User: The target is a bacterial antibiotic biosynthesis monooxygenase: MKYGLQGSFIAVEGRGDKLASVLLEAAGLMQNAEGCLHYIVGQYEDDPDRIYIHEVWESKEHHDHSLNLEGVGELISMARPLIKDKPKSVSINILGGTGLD

The starting binder is a nanobody, numbered sequentially along its chain: QVQLQESGGGLVQPGGSLRLSCAASGSISRIALMGWYRQVPGKERELVATILRAGVTKFADSARGRFTISRGNAKNTVYLQMNNLKPEDTAVYYCWSESFTGVDDKTWGQGTQVTVSS

A model of the two together, with the target as the first chain:
């Protein structure tokens, strides 16, 4: 069963675009991550300071290993001051869907 | 620090086109987003277009469909292609940027005049 992770971040007021830029750099790094199927960054239409993250991995272990990729620690450090409130995330059992094969 | 230099402004007839350029120098590896504002005398600056480092673009309603924004990351230059220009597009156009460092670290260029007149 594939591993899903969904989260949202509320940026410091007016900093949603900057937070999105940092997270899109992280998405770029995940192209090199073993077992990453999807790493999607979104921005809410009605609240540009609210940023959506959705990840799909072959396993939780693949996701956890990706945190050791070169550059990830630096991106986390850049993102942290841009985040207003504690991030909310949930783990999801991925049951299937189009585009997952 | 980042320094921004605009170019490409000028006088053009209605319906014409201009291409604005903004060259960034200095601490450019940390630029997170860039874009363009414009200002008509006596009014506040208004957003025209934004481009994120990853290439995602956004436009004000007044610009959508007529303007495009692009970035050459190797040169750290941002371009604003303005087509089908109208007299109401007459303004000083300012390049701006924000870096990844700090929460509030906007940098502005000096501005370039665009005049749309017959």
């Amino acid at each position: 069963m594939k591993y899903g992770l969904q989260g949202s971040f509320i940026a410091v007021e007016g900093r949603g675009d900057k937070l999105a830029s940092v997270l899109l750099e992280a998405a770029g790094l995940m192209q090199n991550a073993e077992g990453c199927l999807h790493y999607i960054v979104g921005q809410y239409e009605d609240d540009p300071d609210r940023i959506y993250i959705h990840e799909v991995w072959e396993s939780k272990e693949h996701h956890d290993h990706s945190l050791n990729l070169e550059g990830v620690g630096e991106l986390i450090s850049m993102a942290r001051p841009l985040i207003k409130d504690k991030p909310k995330s949930v783990s999801i059992n991925i049951l299937g869907g189009t585009g997952l094969d | 620090q980042v320094q921004l230099q605009e170019s490409g402004g000028g006088l053009v007839q209605p319906g014409g086109s201009l291409r604005l350029s903004c060259a960034a120098s200095g601490s450019i590896s940390r630029i997170a987003l860039m874009g363009w504002y414009r200002q008509v005398p006596g009014k506040e600056r208004e957003l025209v277009a934004t481009i994120l480092r990853a290439g995602v673009t956004k436009f004000a309603d007044s610009a959508r469909g007529r303007f495009t924004i692009s970035r050459g990351n190797a040169k750290n230059t941002v371009y604003l292609q303005m087509n089908n220009l109208k007299p109401e597009d007459t303004a000083v156009y300012y390049c701006w940027s924000e870096s990844f460092t700090g929460v509030d670290d906007k940098t502005w260029g000096q501005g370039t005049q665009v005049t749309v007149s017959s």

Where do they meet?

Reply: Mainly along the target helix carrying Asp17, Lys18, Ser21 and Glu25, with nearby target residues such as Arg15, Gln43 and Met78. All three of the binder's CDR loops take part. Every structure and outcome here is predicted by a model, with no binding measured. Each round compares one mutation with the template, the best design so far.

User: Relative to the starting template, is S99Y a tighter or a looser binder?

Reply: Much looser, by prediction. Ser99 in the binder's CDR3 hydrogen-bonds through its backbone to the target's Lys18. With tyrosine, the model cannot place the binder reliably. The bulky ring may disturb the loop, but a backbone contact alone doesn't explain the loss.

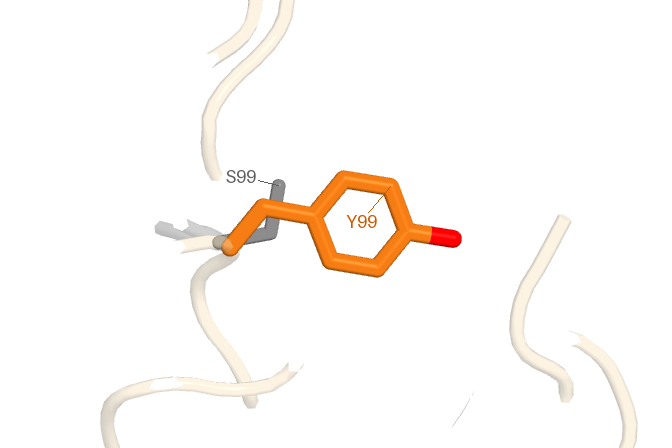
S99Y, with the old side chain gray and the new one orange; target residues, blue in these close-ups, are too distant to appear. Only one of the repeated predictions is pictured each time, with dashes for its possible hydrogen bonds; a bond that most other predictions lack is treated as absent in the text.

User: What's the binding verdict on L52V?

Reply: Unfavorable: weaker predicted binding. Leu52 in CDR2 rests against the target's Asp17, and with valine no dependable pose emerges. Valine is shorter and branches close to the backbone, so it may not reach the helix.

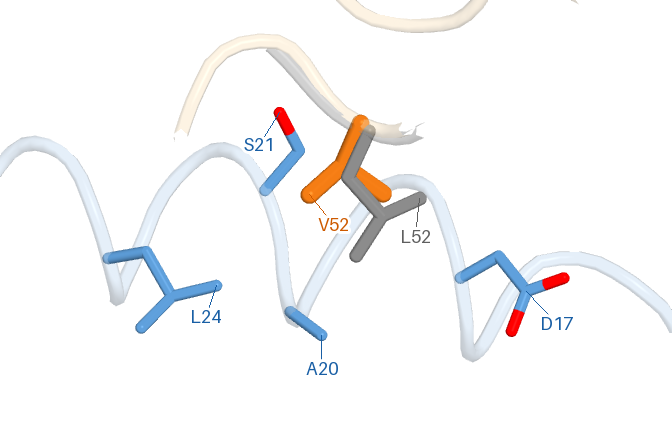
L52V beside the target's Asp17, Ala20, Ser21 and Leu24.

User: After A32R, does binding go down?

Reply: Yes, it is predicted to fall sharply. Ala32 in CDR1 makes a backbone hydrogen bond to the target's Ser21, while the arginine variant has no trustworthy placement. A backbone this close to the helix probably leaves little room for a long side chain.

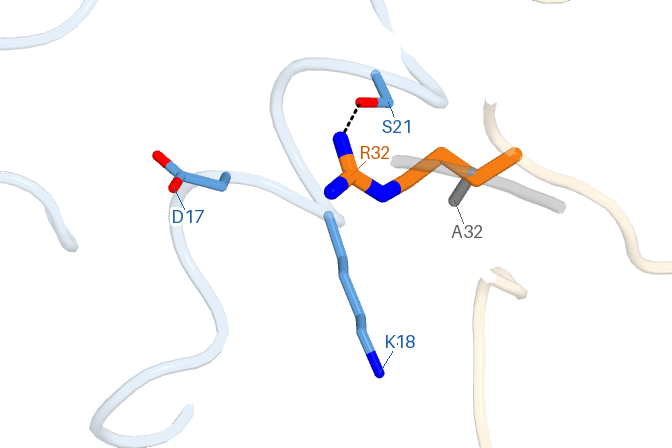
A32R with the target's Asp17, Lys18 and Ser21.

User: Tell me whether L33S leaves binding better or worse than the template's.

Reply: Far worse, the model predicts. Leu33 in CDR1 lies against the target's Lys18, whose long carbon stem suits a nonpolar neighbor. With serine the pose becomes uncertain, plausibly because a small polar group cannot supply that cover.

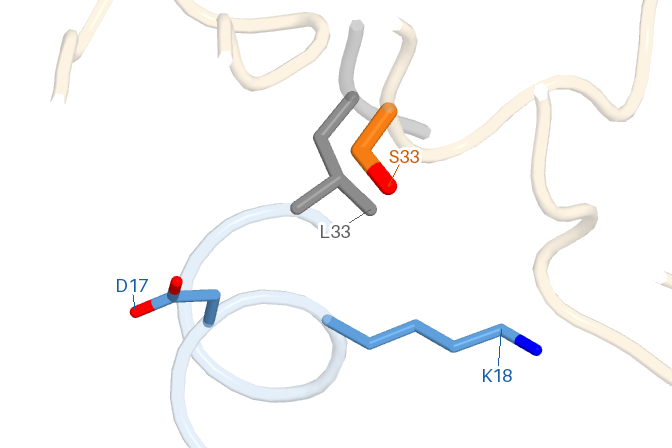
L33S next to the target's Asp17 and Lys18.

User: Does A32V give better affinity than the template has?

Reply: No, much poorer predicted affinity. As with arginine, no reliable pose remains to show the binder's backbone bond to the target's Ser21. Valine is uncharged and only modestly larger than alanine, which points to space as the constraint.

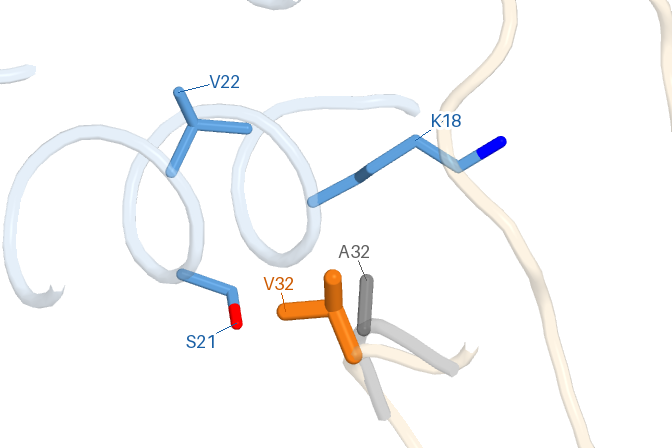
A32V laid onto the earlier design's pose, with the target's Lys18, Ser21 and Val22.

User: What's K58R likely to do to binding?

Reply: Likely enhance it, so this becomes the template. Lys58 in CDR2 touches and salt-bridges the target's Asp17 and hydrogen-bonds to its Gln43. Arginine keeps the Asp17 interactions and trades Gln43 for contact with the target's Pro48. The binder's Leu33 also reaches Asp17, and its Leu52 gains the target's Ala20 and Ser21, although its Arg30 loses a salt bridge to the target's Glu74. Arginine's broad, flat tip may seat the binder more snugly.

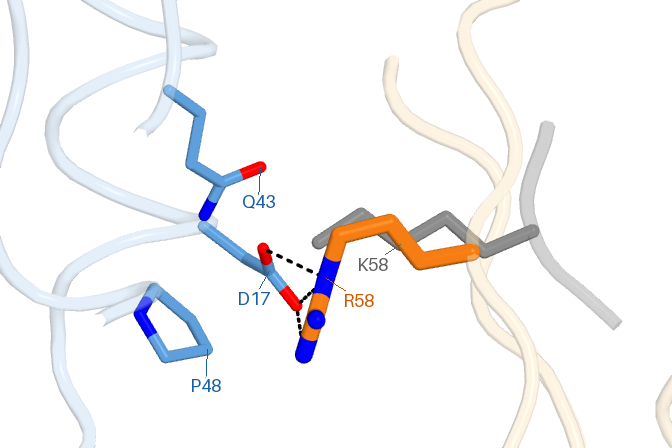
K58R among the target's Asp17, Gln43 and Pro48.

User: Against this new template, is R58T tighter or looser?

Reply: Far looser in the prediction, so Arg58 stays. Threonine has neither the charge to pair with the target's Asp17 nor, presumably, the reach for its Pro48, and the model finds no convincing pose. The position appears to need a long, positive side chain.

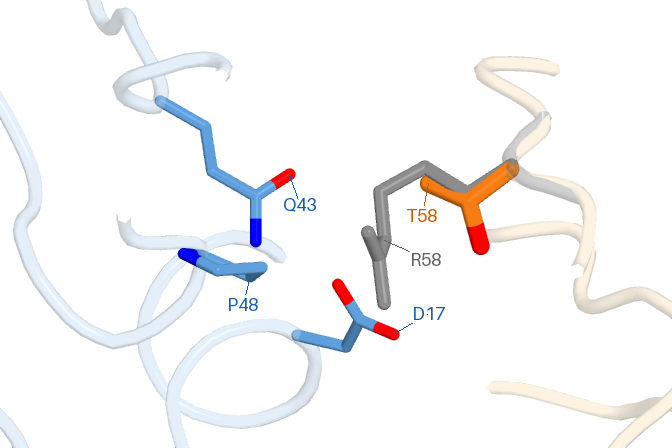
R58T laid onto the earlier design's pose, with the target's Asp17, Gln43 and Pro48.

User: What's the verdict on K106R?

Reply: Indifferent: no real change in predicted binding, and the template stands. Lys106 in CDR3 sits near the target's Arg15, positive beside positive. Arginine preserves that potentially repulsive pairing.

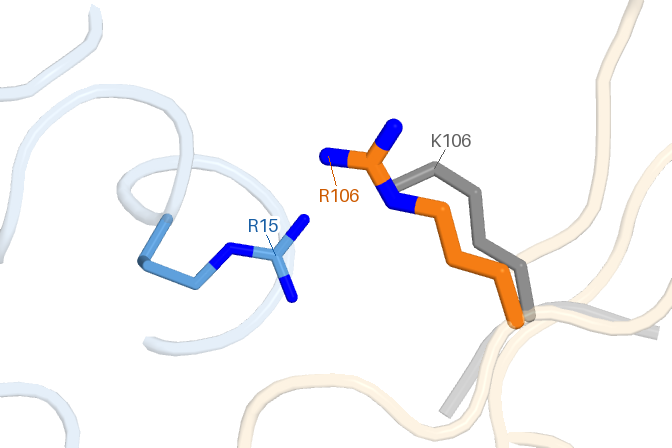
K106R near the target's Arg15.

User: Does binding drop after F100L?

Reply: Yes, the prediction drops steeply. Phe100 in CDR3 spans the target's Ser21, Val22, Glu25 and Met78, whereas leucine keeps only Val22 and Glu25. The binder's Leu52 also loses the target's Ala20 and Ser21, and its Ala54 loses Leu24. New contacts from the binder's Arg30, Arg58 and Thr101, to the target's Glu74, Gln43 and Met78 respectively, don't compensate. The broad ring seems to steady the interface beyond its own patch.

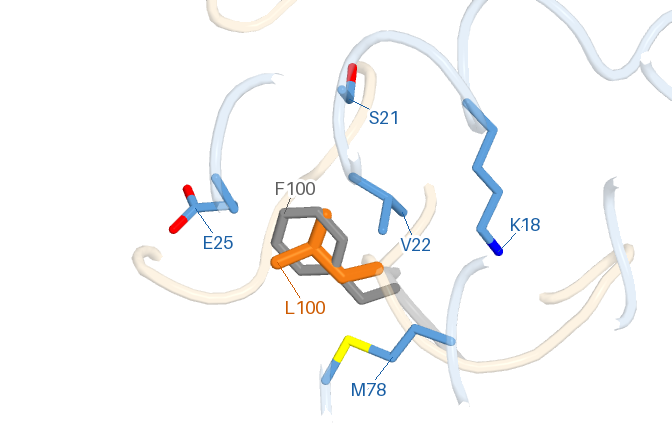
F100L with the target's Lys18, Ser21, Val22, Glu25 and Met78.

User: Tell me whether L52M binds better or worse than the template.

Reply: Better, as modelled, and it joins Arg58 in the template. Methionine touches the same target residues as leucine, Asp17, Ala20 and Ser21, while the binder's Val56 gains contact with the target's Leu24. Taken with the valine result, this suggests that a longer, flexible nonpolar chain fits the helix surface more closely.

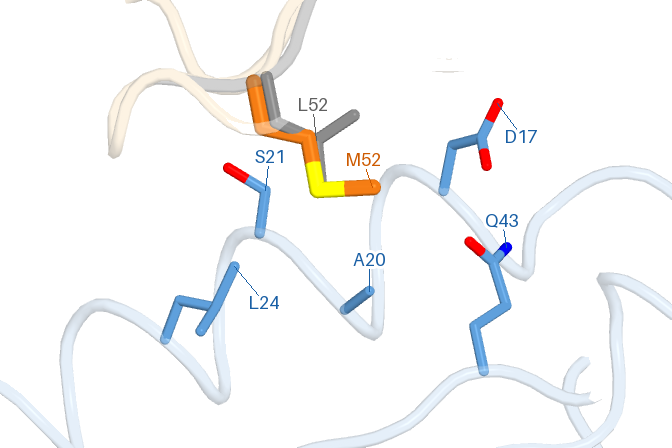
L52M with the target's Asp17, Ala20, Ser21, Leu24 and Gln43.

User: Does D105N improve on the template's affinity?

Reply: No, predicted affinity is about equal, so Asp105 stays. This CDR3 residue's salt bridge to the target's Lys18 becomes a hydrogen bond, and the binder's Arg30 regains the target's Glu74. A neutral polar partner seems adequate here, perhaps because the binder's Glu98 also offers Lys18 a negative charge.

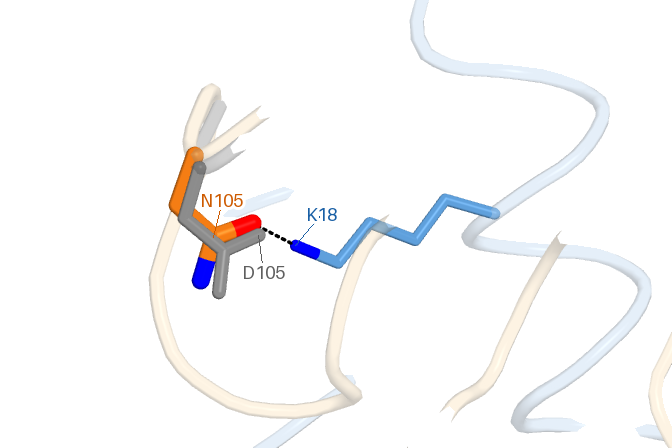
D105N beside the target's Lys18.

User: With Met52 now in place, what's K106R likely to do?

Reply: Likely diminish binding, so Lys106 stays. Either side chain puts a positive charge near the target's Arg15, and the variant actually restores the bridge from the binder's Arg30 to the target's Glu74. The contacts don't explain why a previously neutral mutation now costs something.

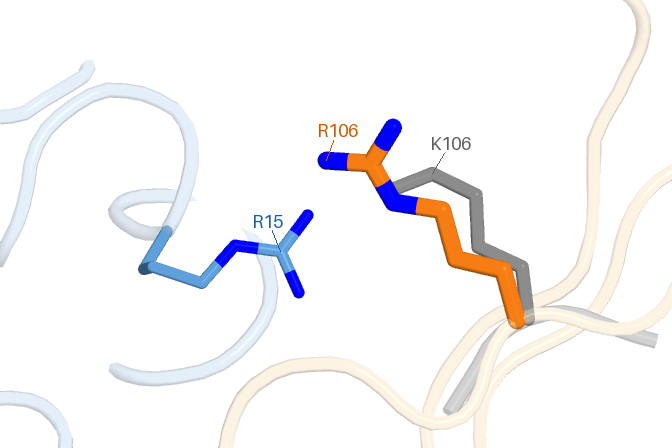
K106R in the Met52 template, with the target's Arg15.

User: Is A32Q tighter or looser than the template?

Reply: Predicted to be much looser. Glutamine keeps the backbone bond to the target's Ser21 and adds hydrogen bonds to Ser21 and Glu25. However, the binder's Phe100 loses contact with those same target residues, suggesting that glutamine crowds out the ring. Extra hydrogen bonds can be a poor trade for close packing.

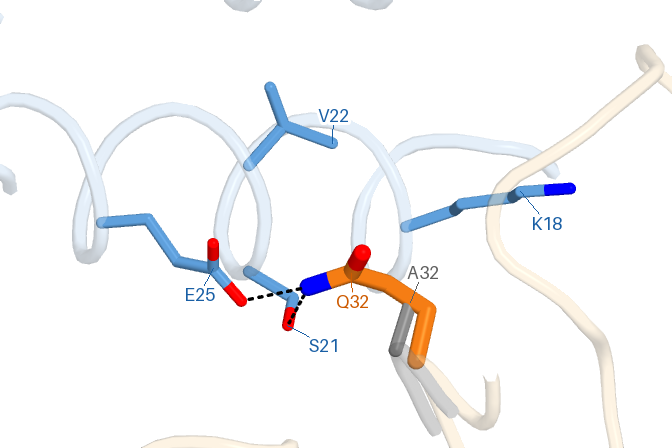
A32Q with the target's Lys18, Ser21, Val22 and Glu25.

User: What's the binding verdict on L33V?

Reply: Unfavorable: binding is expected to weaken. Valine still touches the target's Asp17 and Lys18, as leucine does. Yet the binder's Val56, Arg58 and Val103 lose their packing against the target's Leu24, Asp17 and Arg15, respectively. Together with the serine result, this suggests that leucine's length matters as well as its nonpolar character.

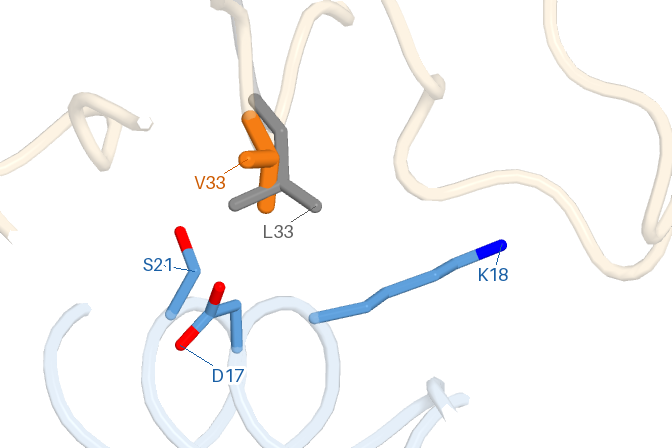
L33V with the target's Asp17, Lys18 and Ser21.

User: After T50L, does binding go down?

Reply: No, it is predicted to go up, and Leu50 enters the template. Thr50 in CDR2 touches the target's Asp17, and so does leucine. With no new partner, the contacts leave the gain unexplained, though the larger nonpolar side chain may fill space beside the aspartate more completely.

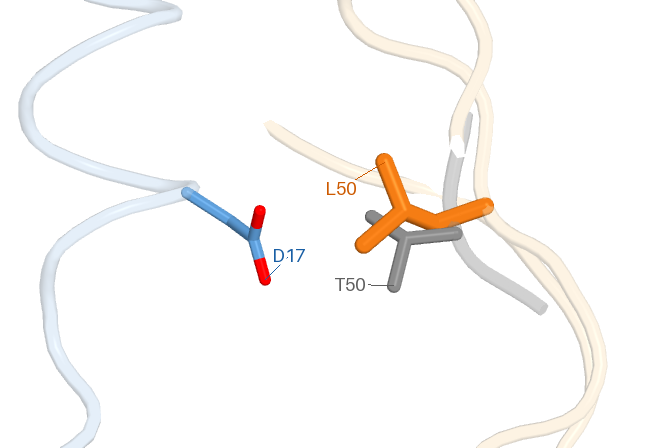
T50L beside the target's Asp17.

User: Tell me whether R30S leaves binding better or worse.

Reply: Neither; predicted binding looks about equal, and the template is unchanged. Here neither arginine nor serine at this CDR1 position holds a consistent contact with the target. The binder's Glu98 loses some packing against the target's Lys18 at no apparent cost. Arg30's intermittent salt bridge looks dispensable.

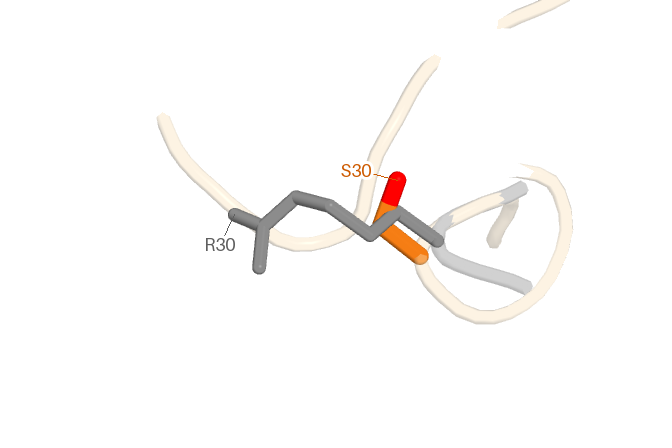
R30S, with no target residue close enough to draw.

User: Does I28T give better affinity than the template has?

Reply: No, computed affinity is about the same, so Ile28 stays. Neither side chain at this CDR1 position engages the target persistently, which probably explains why a more polar one matters little.

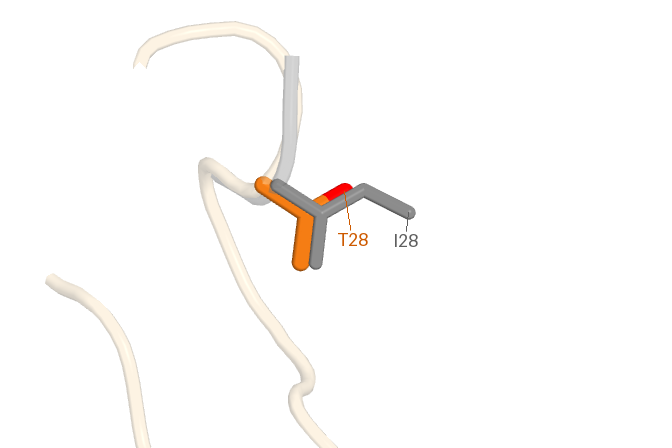
I28T, with no target residue near enough to appear.

User: What's S99R likely to do to binding?

Reply: Likely nothing, so Ser99 stays. Arginine preserves the binder's backbone hydrogen bond to the target's Lys18. Size alone therefore seems not to explain the tyrosine result: a flexible chain may swing clear where a rigid ring cannot.

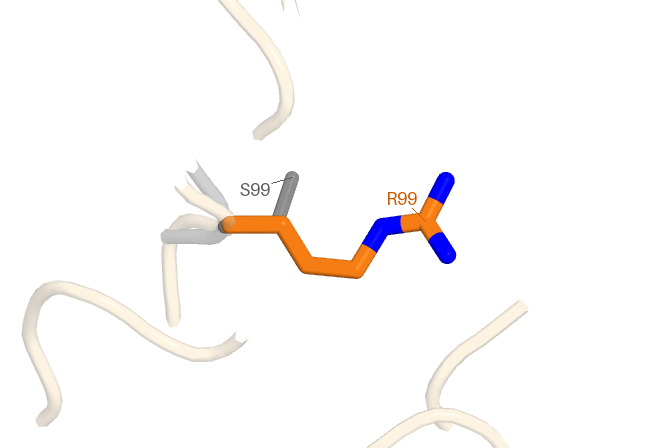
S99R, with no target residue within drawing distance.

User: Which design is best overall?

Reply: The one carrying T50L+L52M+K58R, all in CDR2. It has a confidently modelled interface and is predicted to bind far better than the starting nanobody.

Its sequence is: QVQLQESGGGLVQPGGSLRLSCAASGSISRIALMGWYRQVPGKERELVALIMRAGVTRFADSARGRFTISRGNAKNTVYLQMNNLKPEDTAVYYCWSESFTGVDDKTWGQGTQVTVSS

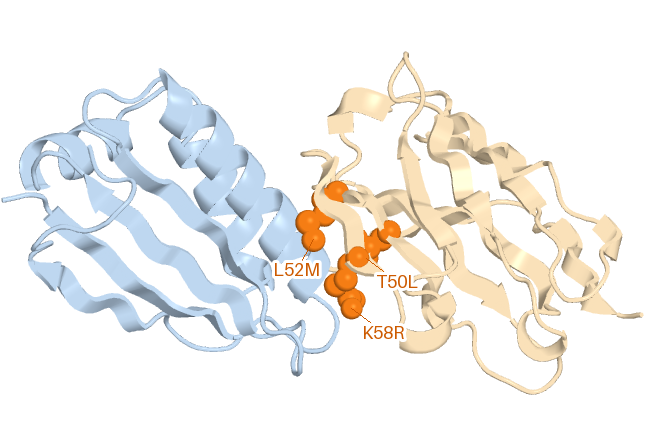
The whole final complex, with the target pale blue, the binder pale orange and the side chains that differ from the start as orange spheres.

User: What does this target want from a binder?

Reply: The predictions favor close packing along the target helix from Asp17 to Glu25, supported by complementary charges. Around the target's Asp17, they favor a long positive side chain at binder position 58, arginine over lysine, and nonpolar side chains with enough reach: Leu33, Leu50 and Met52. Further along, they favor the binder's aromatic Phe100 across the target's Ser21, Val22, Glu25 and Met78, with little Ala32 leaving it room.

The modelled interface also uses the binder's Glu98 against the target's Arg15 and Lys18, its Arg53 against Glu25, and CDR3 backbone bonds to Lys18, though no round tests removing these directly. Binder positions 28, 30 and 105 tolerate the substitutions tried.

The predictions argue against enlarging the binder's Ala32, shortening its side chains at 33, 52 or 58, exchanging Phe100 for leucine, or placing tyrosine at 99. Arginine at binder position 106, beside the target's positive Arg15, is at best neutral.